The binder, a nanobody (VHH), covers a patch of its target where oily and aromatic side chains lie beside acidic ones. The target is the peptidoglycan binding-like domain-containing protein from Candidatus Nealsonbacteria bacterium. Every structure and every effect on binding described here is computed from models; none has been tested in the laboratory.

Target sequence: MTIEELKVKIAEISAFIAQLKAQIAQLLEKEVTEEIPANYRFTINLEYGQTNDDVRYLQIFLKAQGQEIYPEGIVSGWFGPLTKKAVIHFQEKYAQDILVPWELTAGTGFVGQTTRDKINEILGN

Starting nanobody sequence: QVQLVESGGGLVQVGGSLRLSCVVSGSTPPHYIMGWYRQAPGKRREMVADIATNGYTAYAGSVKGRFTISRDNAKKTSYLQMNNVKPEDTGVYYCRLYSTDDYWGQGTQVTVSS

A model of the two together, with the target as the first chain:
């Protein structure tokens, strides 16, 4: 295979990679635009290790709170380390309502009663 | 390091009562949450009740009005009073202590029989 044939192959592969990257970005954007059901309320506790639709809705909510809360913005339905970190950021932002009743100053990453109450308040449900 | 030891588990008849205790040893922060969590066979572990150092509490809907969590800060002990127990309350009950760190006990079995 000549140098010129290799350059053509590299250009073709590079173009295909760029197309795949664009498709990935479009799929991630669609996932980001999924909405929490209009009448949904957070009624159960959520914590690290869970996988379900309630976790997916939590991730959509946290992403909507902005980059300071959930910069990664991954909506997977799995409560992993990044989701836990985002919950901690949210709890510390609203510490007066979420943490002070428990006499805590740092977020726990556990989506318990005061955290759920604040999320539901913000959602208007 | 923090260690939690549960006691008081066992067999209890439907409609009966049982009291669980959890003793904390080791160095604890000035403020922390103590909790009771349970895991039924084939199910995920779920929160039953939490209590703050100042006595603020939260309960799972399924146990509200039947179970009472309390704590004795001087003894570093939490209690779960289980009244009017149901078959659904059967499971392993874990003591939890958390703030920035998260600690679990080994669990104590509660079996509700008819």

Residues are numbered sequentially along each chain, so the nanobody numbers follow no antibody scheme. On the target, Pro101, Trp102, Glu103 and Leu104 form the middle of the patch, with Thr108 and Phe110 to one side and the acidic Glu47 nearby. In the starting model, the binder's CDR1 and CDR2 cover the middle, through residues such as His31, Ile33, Asp50, Asn54 and Tyr56. Its CDR3 brings Arg96 to Glu47 and Tyr98 to Thr108 and Phe110.

Each variant below carries two substitutions and is compared with the running best.

## Variant 1: positions 53 and 96

What happens when threonine 53 to glutamate, in CDR2, is combined with arginine 96 to lysine, in CDR3?

Result: The pair is predicted to destabilize the complex strongly, and the starting design remains the running best. There, the binder's Thr53 only grazes the target's Glu103, while Arg96 forms a salt bridge with the target's Glu47. The variant gives no reliable pose, so its new contacts cannot be read. One likely problem is that Glu53 brings a negative charge towards another, Glu103.

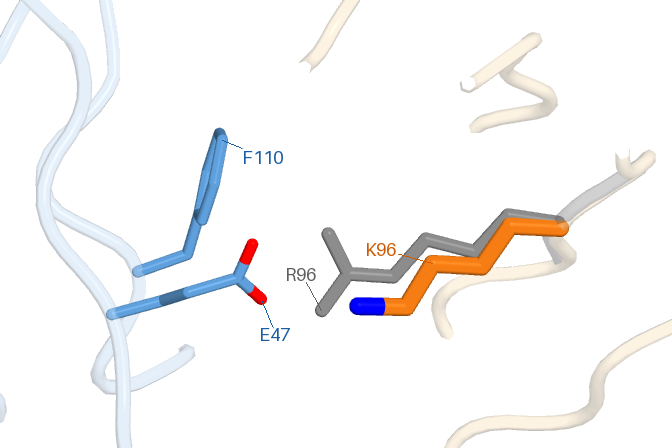
Arginine 96 to lysine, laid onto the earlier design's pose, with the old side chain in gray, the new one in orange, and the target's Glu47 and Phe110 in blue. Dashes in these pictures mark polar contacts in a single prediction; the text goes by what most predictions agree on, which may be fewer bonds.

## Variant 2: positions 53 and 56

Two CDR2 residues change: threonine 53 to histidine and tyrosine 56 to phenylalanine. Does losing a hydroxyl at 56 matter?

Result: This variant ranks higher, and both substitutions are carried forward. Phe56 keeps all the contacts of Tyr56, against the target's Pro101, Trp102 and Thr114. His53, like the threonine, touches Glu103 only lightly, while the binder's unchanged Asn54 gains a hydrogen bond to Glu103. The tyrosine hydroxyl had no listed hydrogen bond to the target, so the ring is probably what counts at 56.

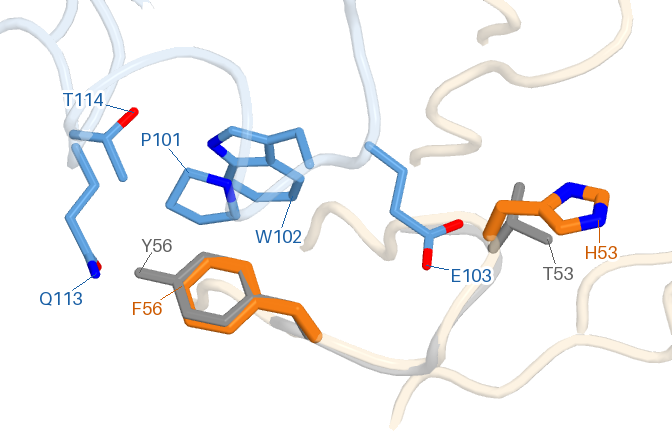
Tyrosine 56 to phenylalanine and threonine 53 to histidine, near the target's Pro101, Trp102, Glu103, Gln113 and Thr114.

## Variant 3: positions 32 and 50

How does the complex respond to tyrosine 32 to proline, in CDR1, with aspartate 50 to glutamate, in CDR2?

Result: The modelled interface deteriorates badly, and neither substitution is kept. In the running best, the binder's Tyr32 makes slight contact with the target's Leu104, and Asp50 lies against Trp102. The variant's placement is too uncertain to interpret. Glutamate keeps the charge of aspartate but is longer, so the space beside Trp102 may be limited.

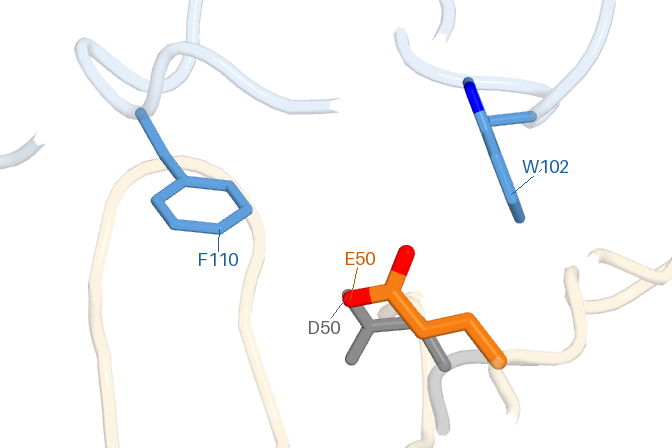
Aspartate 50 to glutamate, with the target's Trp102 and Phe110.

## Variant 4: positions 52 and 54

Within CDR2, alanine 52 to glycine removes a small side chain, and asparagine 54 to arginine adds a long, charged one. What is the combined effect?

Result: The pair is predicted to stabilize the complex, and it joins the running best. Gly52 retains only a light touch on the target's Trp102, where Ala52 had packed. Asn54 had hydrogen-bonded to Glu103; Arg54 forms a salt bridge with it and still packs there. The binder's His53 now packs on Glu103 too, and Ala58 on Gln113. Pairing opposite charges at 54 is a plausible source of the gain, though the two substitutions were not separated.

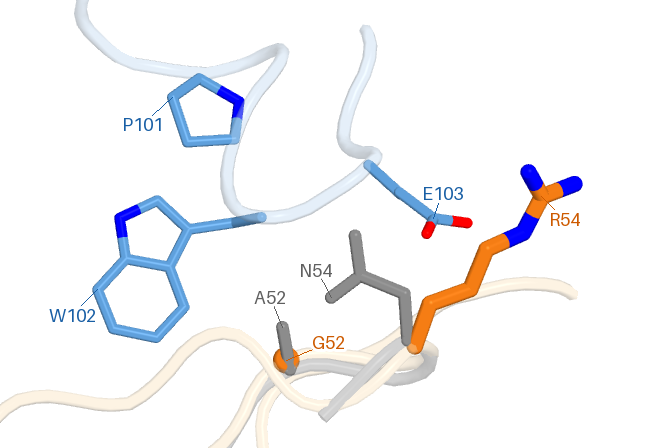
Asparagine 54 to arginine and alanine 52 to glycine, near the target's Pro101, Trp102 and Glu103.

## Variant 5: positions 56 and 96

Could positive charge be moved around? Here phenylalanine 56 becomes arginine in CDR2, and arginine 96 becomes histidine in CDR3.

Result: By the score this variant is far inferior, so the running best stands. It loses a dependable pose altogether. Beforehand, the binder's Phe56 packed on the target's Pro101, Trp102 and Thr114, while Arg96 paired with Glu47 and rested on Phe110. A charged side chain probably suits the largely oily surroundings of position 56 poorly.

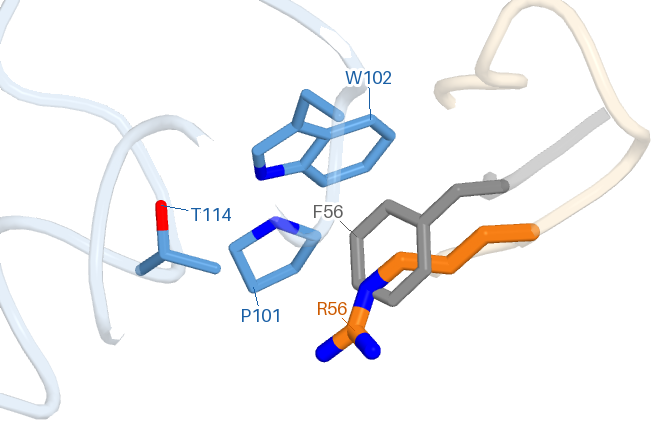
Phenylalanine 56 to arginine, with the target's Pro101, Trp102 and Thr114.

## Variant 6: positions 33 and 100

What follows from isoleucine 33 to methionine, in CDR1, together with threonine 100 to tyrosine, in CDR3?

Result: The combination is predicted to be highly deleterious and is dropped. In the running best, the binder's Ile33 packs on the target's Trp102 and Leu104, and the side chain of Thr100 hydrogen-bonds to the backbone of Gly107. No trustworthy arrangement replaces these contacts. Tyrosine is much larger than threonine and may not fit where that bond forms.

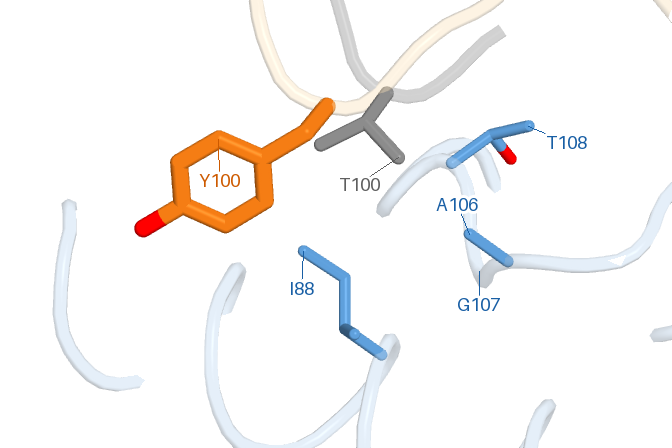
Threonine 100 to tyrosine, with the target's Ile88, Ala106, Gly107 and Thr108.

## Variant 7: positions 31 and 99

Histidine 31 to arginine changes CDR1, and serine 99 to asparagine changes CDR3. Does the complex gain or lose?

Result: The modelled interface improves, and both substitutions enter the running best. His31 had packed on the target's Glu103 and hydrogen-bonded to both its side chain and its backbone; Arg31 has a salt bridge to it instead. Asn99 touches Leu104, Gly107 and Thr108 as lightly as Ser99 did. The new charge pairing is the clearest visible change, but the contribution of Asn99 remains unresolved.

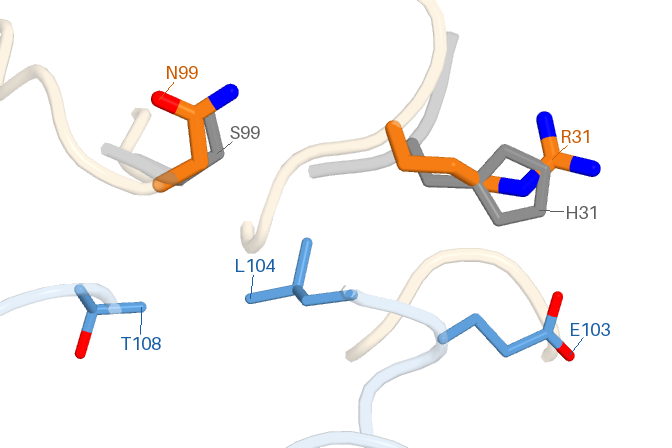
Histidine 31 to arginine and serine 99 to asparagine, near the target's Glu103, Leu104 and Thr108.

## Variant 8: positions 50 and 96

Suppose two charged residues become uncharged: aspartate 50 to tyrosine in CDR2 and arginine 96 to methionine in CDR3. How does the design rank?

Result: It ranks far lower, leaving the running best unchanged. The binder's Asp50 had packed on the target's Trp102, and Arg96 had held its salt bridge with Glu47. The model cannot place the altered binder with confidence. Methionine has no charge to offer Glu47, which may be part of the cost.

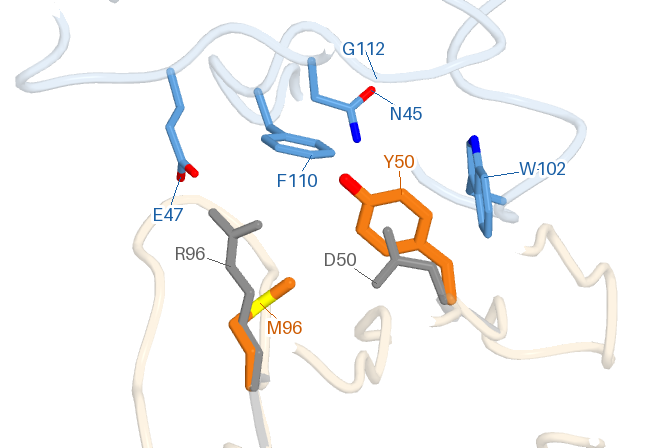
Aspartate 50 to tyrosine and arginine 96 to methionine, laid onto the earlier design's pose, with the target's Asn45, Glu47, Trp102, Phe110 and Gly112.

## Variant 9: positions 56 and 99

Phenylalanine 56 to arginine returns in CDR2, now with asparagine 99 to isoleucine in CDR3. Does the new partner change the outcome?

Result: The complex is again predicted to be strongly destabilized, and the substitutions are discarded. Phe56 had lain against the target's Pro101, Trp102 and Thr114; Asn99 had only brushed Leu104, Gly107 and Thr108. The variant's pose is unreliable. Two different partners now accompany a failed arginine at 56, consistent with charge being unwelcome there.

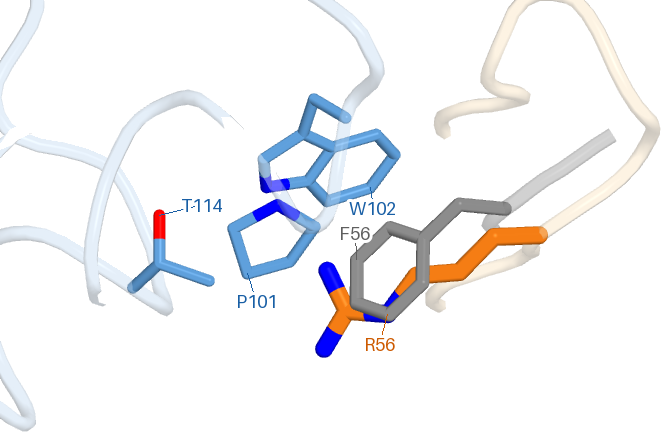
Phenylalanine 56 to arginine, near the target's Pro101, Trp102 and Thr114.

## Variant 10: positions 53 and 102

What is the effect of histidine 53 to threonine, in CDR2, with aspartate 102 to serine, in CDR3?

Result: The pair is predicted to be neutral, and the running best is retained. Thr53 touches the target's Trp102 and Glu103 as lightly as His53 did. Asp102 had sat near Glu47, a residue of like charge, whereas Ser102 makes no lasting contact with the target. Removing that repulsion might be expected to help, but the contacts do not show why no net gain appears.

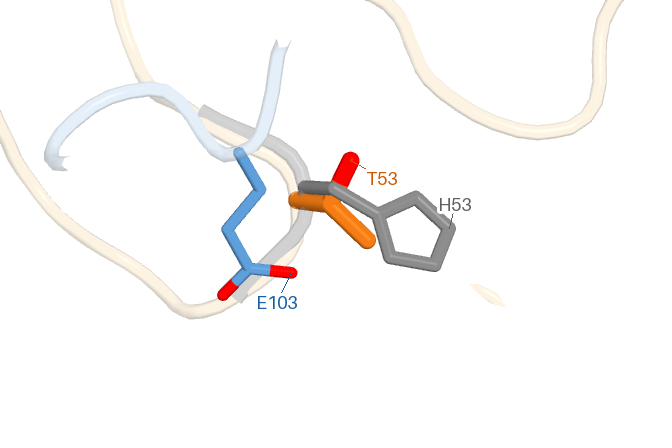
Histidine 53 to threonine, with the target's Glu103.

## Variant 11: positions 53 and 56

Both changes fall in CDR2: histidine 53 to tyrosine and phenylalanine 56 to valine. Can a smaller oily residue serve at 56?

Result: The variant is predicted to be strongly deleterious, so neither change is adopted. Tyr53 keeps the faint contacts of His53 with the target's Trp102 and Glu103. Val56 still packs on Trp102 but loses Pro101 and Thr114. Valine is smaller than phenylalanine and has no aromatic ring, which probably explains the reduced coverage.

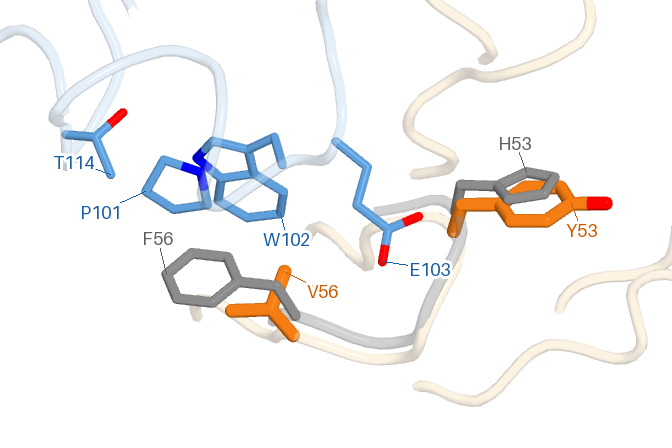
Phenylalanine 56 to valine and histidine 53 to tyrosine, near the target's Pro101, Trp102, Glu103 and Thr114.

## Variant 12: positions 53 and 99

Histidine 53 to threonine appears again in CDR2, this time beside asparagine 99 to glycine in CDR3. Does the design hold?

Result: It ranks far lower, and the running best is kept. The light contacts at both positions persist, but the binder's unchanged Thr100 loses its hydrogen bond to the backbone of the target's Gly107. Threonine 53 also belonged to the neutral variant 10, so suspicion falls on Gly99, which has no side chain. That is an inference, not an isolated result.

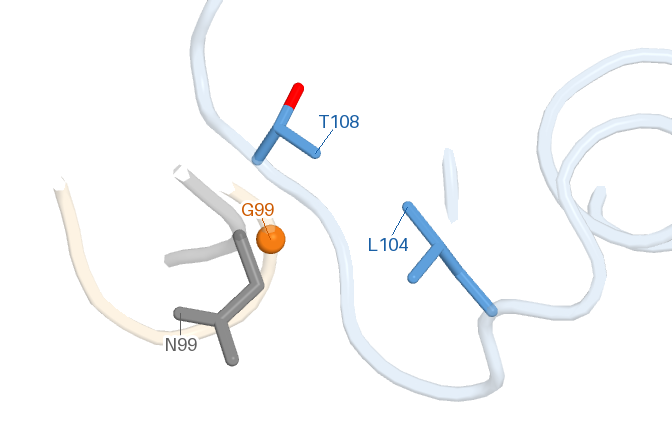
Asparagine 99 to glycine, with the target's Leu104 and Thr108.

## Variant 13: positions 56 and 99

Phenylalanine 56 to tyrosine restores the original CDR2 residue, while asparagine 99 to aspartate adds a negative charge in CDR3. What do the two do together?

Result: The variant is inferior by the score, though less drastically than many others, and is not kept. Tyr56 still covers the target's Pro101, Trp102 and Thr114. Asp99 touches Leu104 and Thr108 but no longer Gly107. That small loss hardly accounts for the drop, and the pair does not show which substitution is responsible.

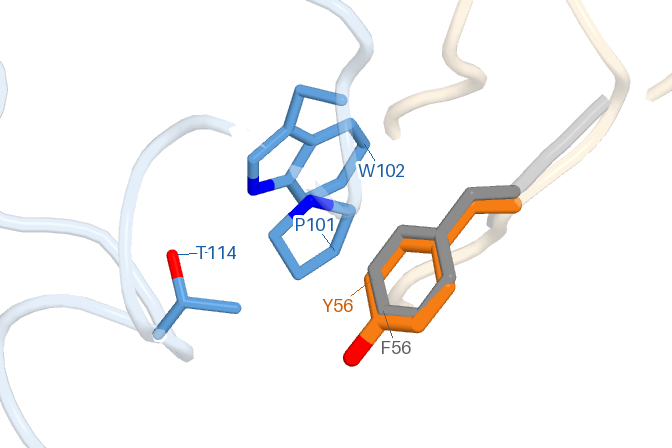
Phenylalanine 56 to tyrosine, near the target's Pro101, Trp102 and Thr114.

## Variant 14: positions 51 and 98

How much rests on isoleucine 51 to threonine, in CDR2, and tyrosine 98 to alanine, in CDR3?

Result: The modelled interface deteriorates sharply, and the running best stays. The binder's Ile51 had made only slight contact with the target's Trp102, but Tyr98 had packed on Thr108 and Phe110. The pose can no longer be trusted. Alanine lacks the aromatic ring that covered those residues, a probable contributor to the loss.

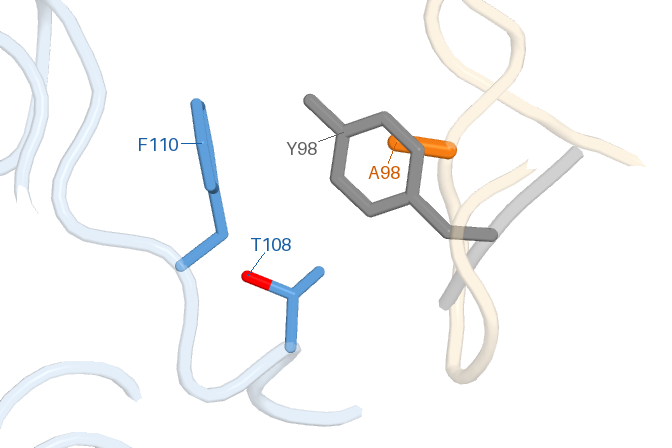
Tyrosine 98 to alanine, with the target's Thr108 and Phe110.

## Variant 15: positions 33 and 96

Is a lysine at 96 acceptable with a different partner? Isoleucine 33 to tyrosine, in CDR1, joins arginine 96 to lysine, in CDR3.

Result: The pair is predicted to destabilize the complex severely and goes no further. Ile33 had packed on the target's Trp102 and Leu104, and Arg96 had paired with Glu47. The model offers no dependable replacement. Since lysine is also positive, charge alone may not be enough at 96.

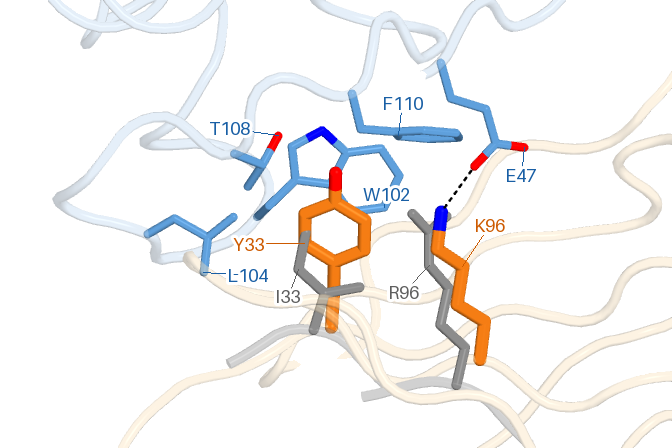
Isoleucine 33 to tyrosine and arginine 96 to lysine, near the target's Glu47, Trp102, Leu104, Thr108 and Phe110.

## Variant 16: positions 52 and 98

Glycine 52 to arginine enlarges a CDR2 residue, and tyrosine 98 to proline alters CDR3. Where does this leave the design?

Result: Far below the running best, which is unchanged. The binder's Gly52 had touched the target's Trp102 lightly, and Tyr98 had packed on Thr108 and Phe110. Neither contact can be traced in a confident model. Proline, like alanine before it, lacks tyrosine's aromatic ring.

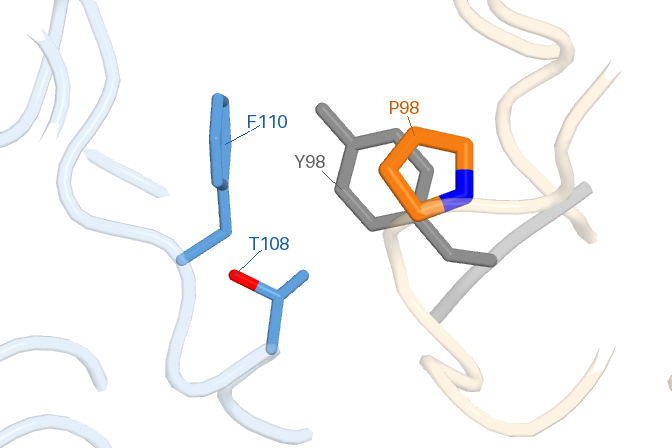
Tyrosine 98 to proline, laid onto the earlier design's pose, with the target's Thr108 and Phe110.

## Variant 17: positions 52 and 56

In CDR2, glycine 52 to isoleucine adds bulk while phenylalanine 56 to glycine removes it. Can one offset the other?

Result: No; the combination is predicted to be highly deleterious and is rejected. Phe56 had covered the target's Pro101, Trp102 and Thr114, with Gly52 lightly touching Trp102. The variant settles into no credible pose. Glycine has no side chain with which to replace the phenylalanine ring.

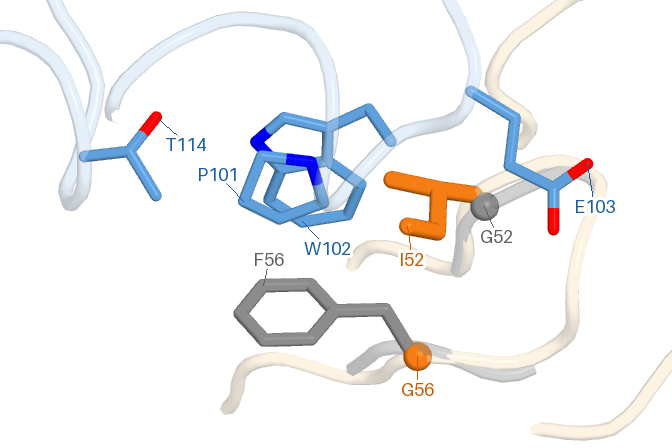
Phenylalanine 56 to glycine and glycine 52 to isoleucine, laid onto the earlier design's pose, with the target's Pro101, Trp102, Glu103 and Thr114.

## Variant 18: positions 33 and 100

What do two new acids do: isoleucine 33 to aspartate in CDR1 and threonine 100 to aspartate in CDR3?

Result: They rank far lower together, and neither is retained. Ile33 had packed on the target's Trp102 and Leu104, while Thr100 had bonded to the backbone of Gly107. The computed placement is unreliable. A charged aspartate is probably a poor substitute for isoleucine against such oily neighbours.

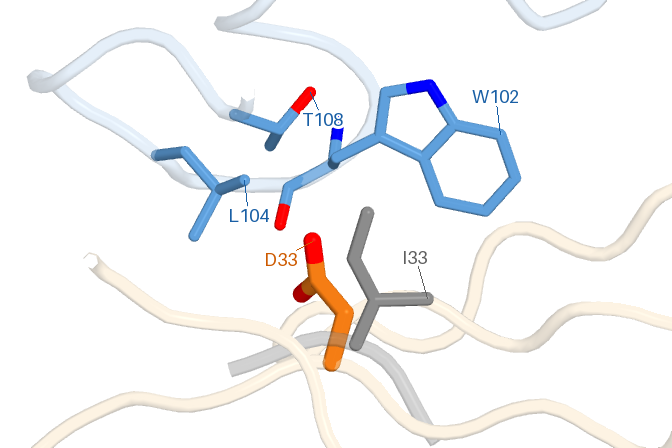
Isoleucine 33 to aspartate, laid onto the earlier design's pose, with the target's Trp102, Leu104 and Thr108.

## Variant 19: positions 33 and 53

Isoleucine 33 to leucine, in CDR1, is a gentle change on paper. How does it fare with histidine 53 to tyrosine, in CDR2?

Result: The modelled interface is much worse, and the running best stands. Ile33 had packed on the target's Trp102 and Leu104, and His53 had barely met Trp102 and Glu103. No confident pose shows what replaces them. Leucine is as oily as isoleucine and equal in size, so the contacts leave the result unexplained.

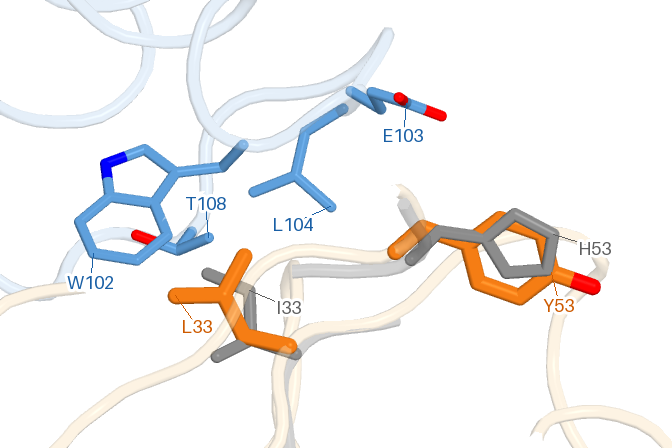
Isoleucine 33 to leucine and histidine 53 to tyrosine, near the target's Trp102, Glu103, Leu104 and Thr108.

## What this target wants from a binder

The overall best is the design reached at variant 7, predicted to be far superior to the start. It carries arginine 31, glycine 52, histidine 53, arginine 54, phenylalanine 56 and asparagine 99.

Final nanobody sequence: QVQLVESGGGLVQVGGSLRLSCVVSGSTPPRYIMGWYRQAPGKRREMVADIGHRGFTAYAGSVKGRFTISRDNAKKTSYLQMNNVKPEDTGVYYCRLYNTDDYWGQGTQVTVSS

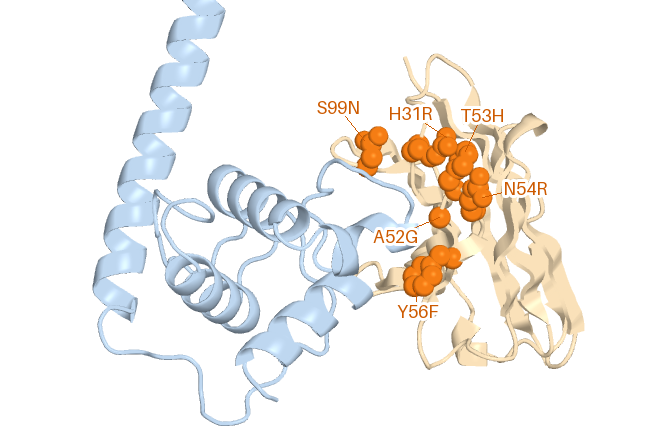
The whole final complex, with the target in pale blue, the binder in pale orange, and the side chains that differ from the start as orange spheres.

The predictions favor positive charge facing the target's acids. Arginines at binder positions 31 and 54 both pair with Glu103, and each arrived in an improved variant, though alongside another change. Arginine 96 pairs with Glu47; lysine, histidine and methionine there all appeared in variants that fell sharply.

They also favor an aromatic ring at 56, over Pro101, Trp102 and Thr114. Phenylalanine is the best seen; arginine, valine and glycine accompany large losses, and tyrosine a more moderate one. Tyrosine 98 serves Thr108 and Phe110, and neither alanine nor proline came through in its place.

Isoleucine 33, aspartate 50 and threonine 100 are best left alone, since every variant that changed them dropped steeply. The same caution covers glycine 52, once in place, and asparagine 99, although partners blur the blame. Position 53 looks more tolerant: threonine and histidine seem interchangeable in one neutral pair, which also changed aspartate 102 to serine. Glutamate at 53, close to Glu103, is better avoided.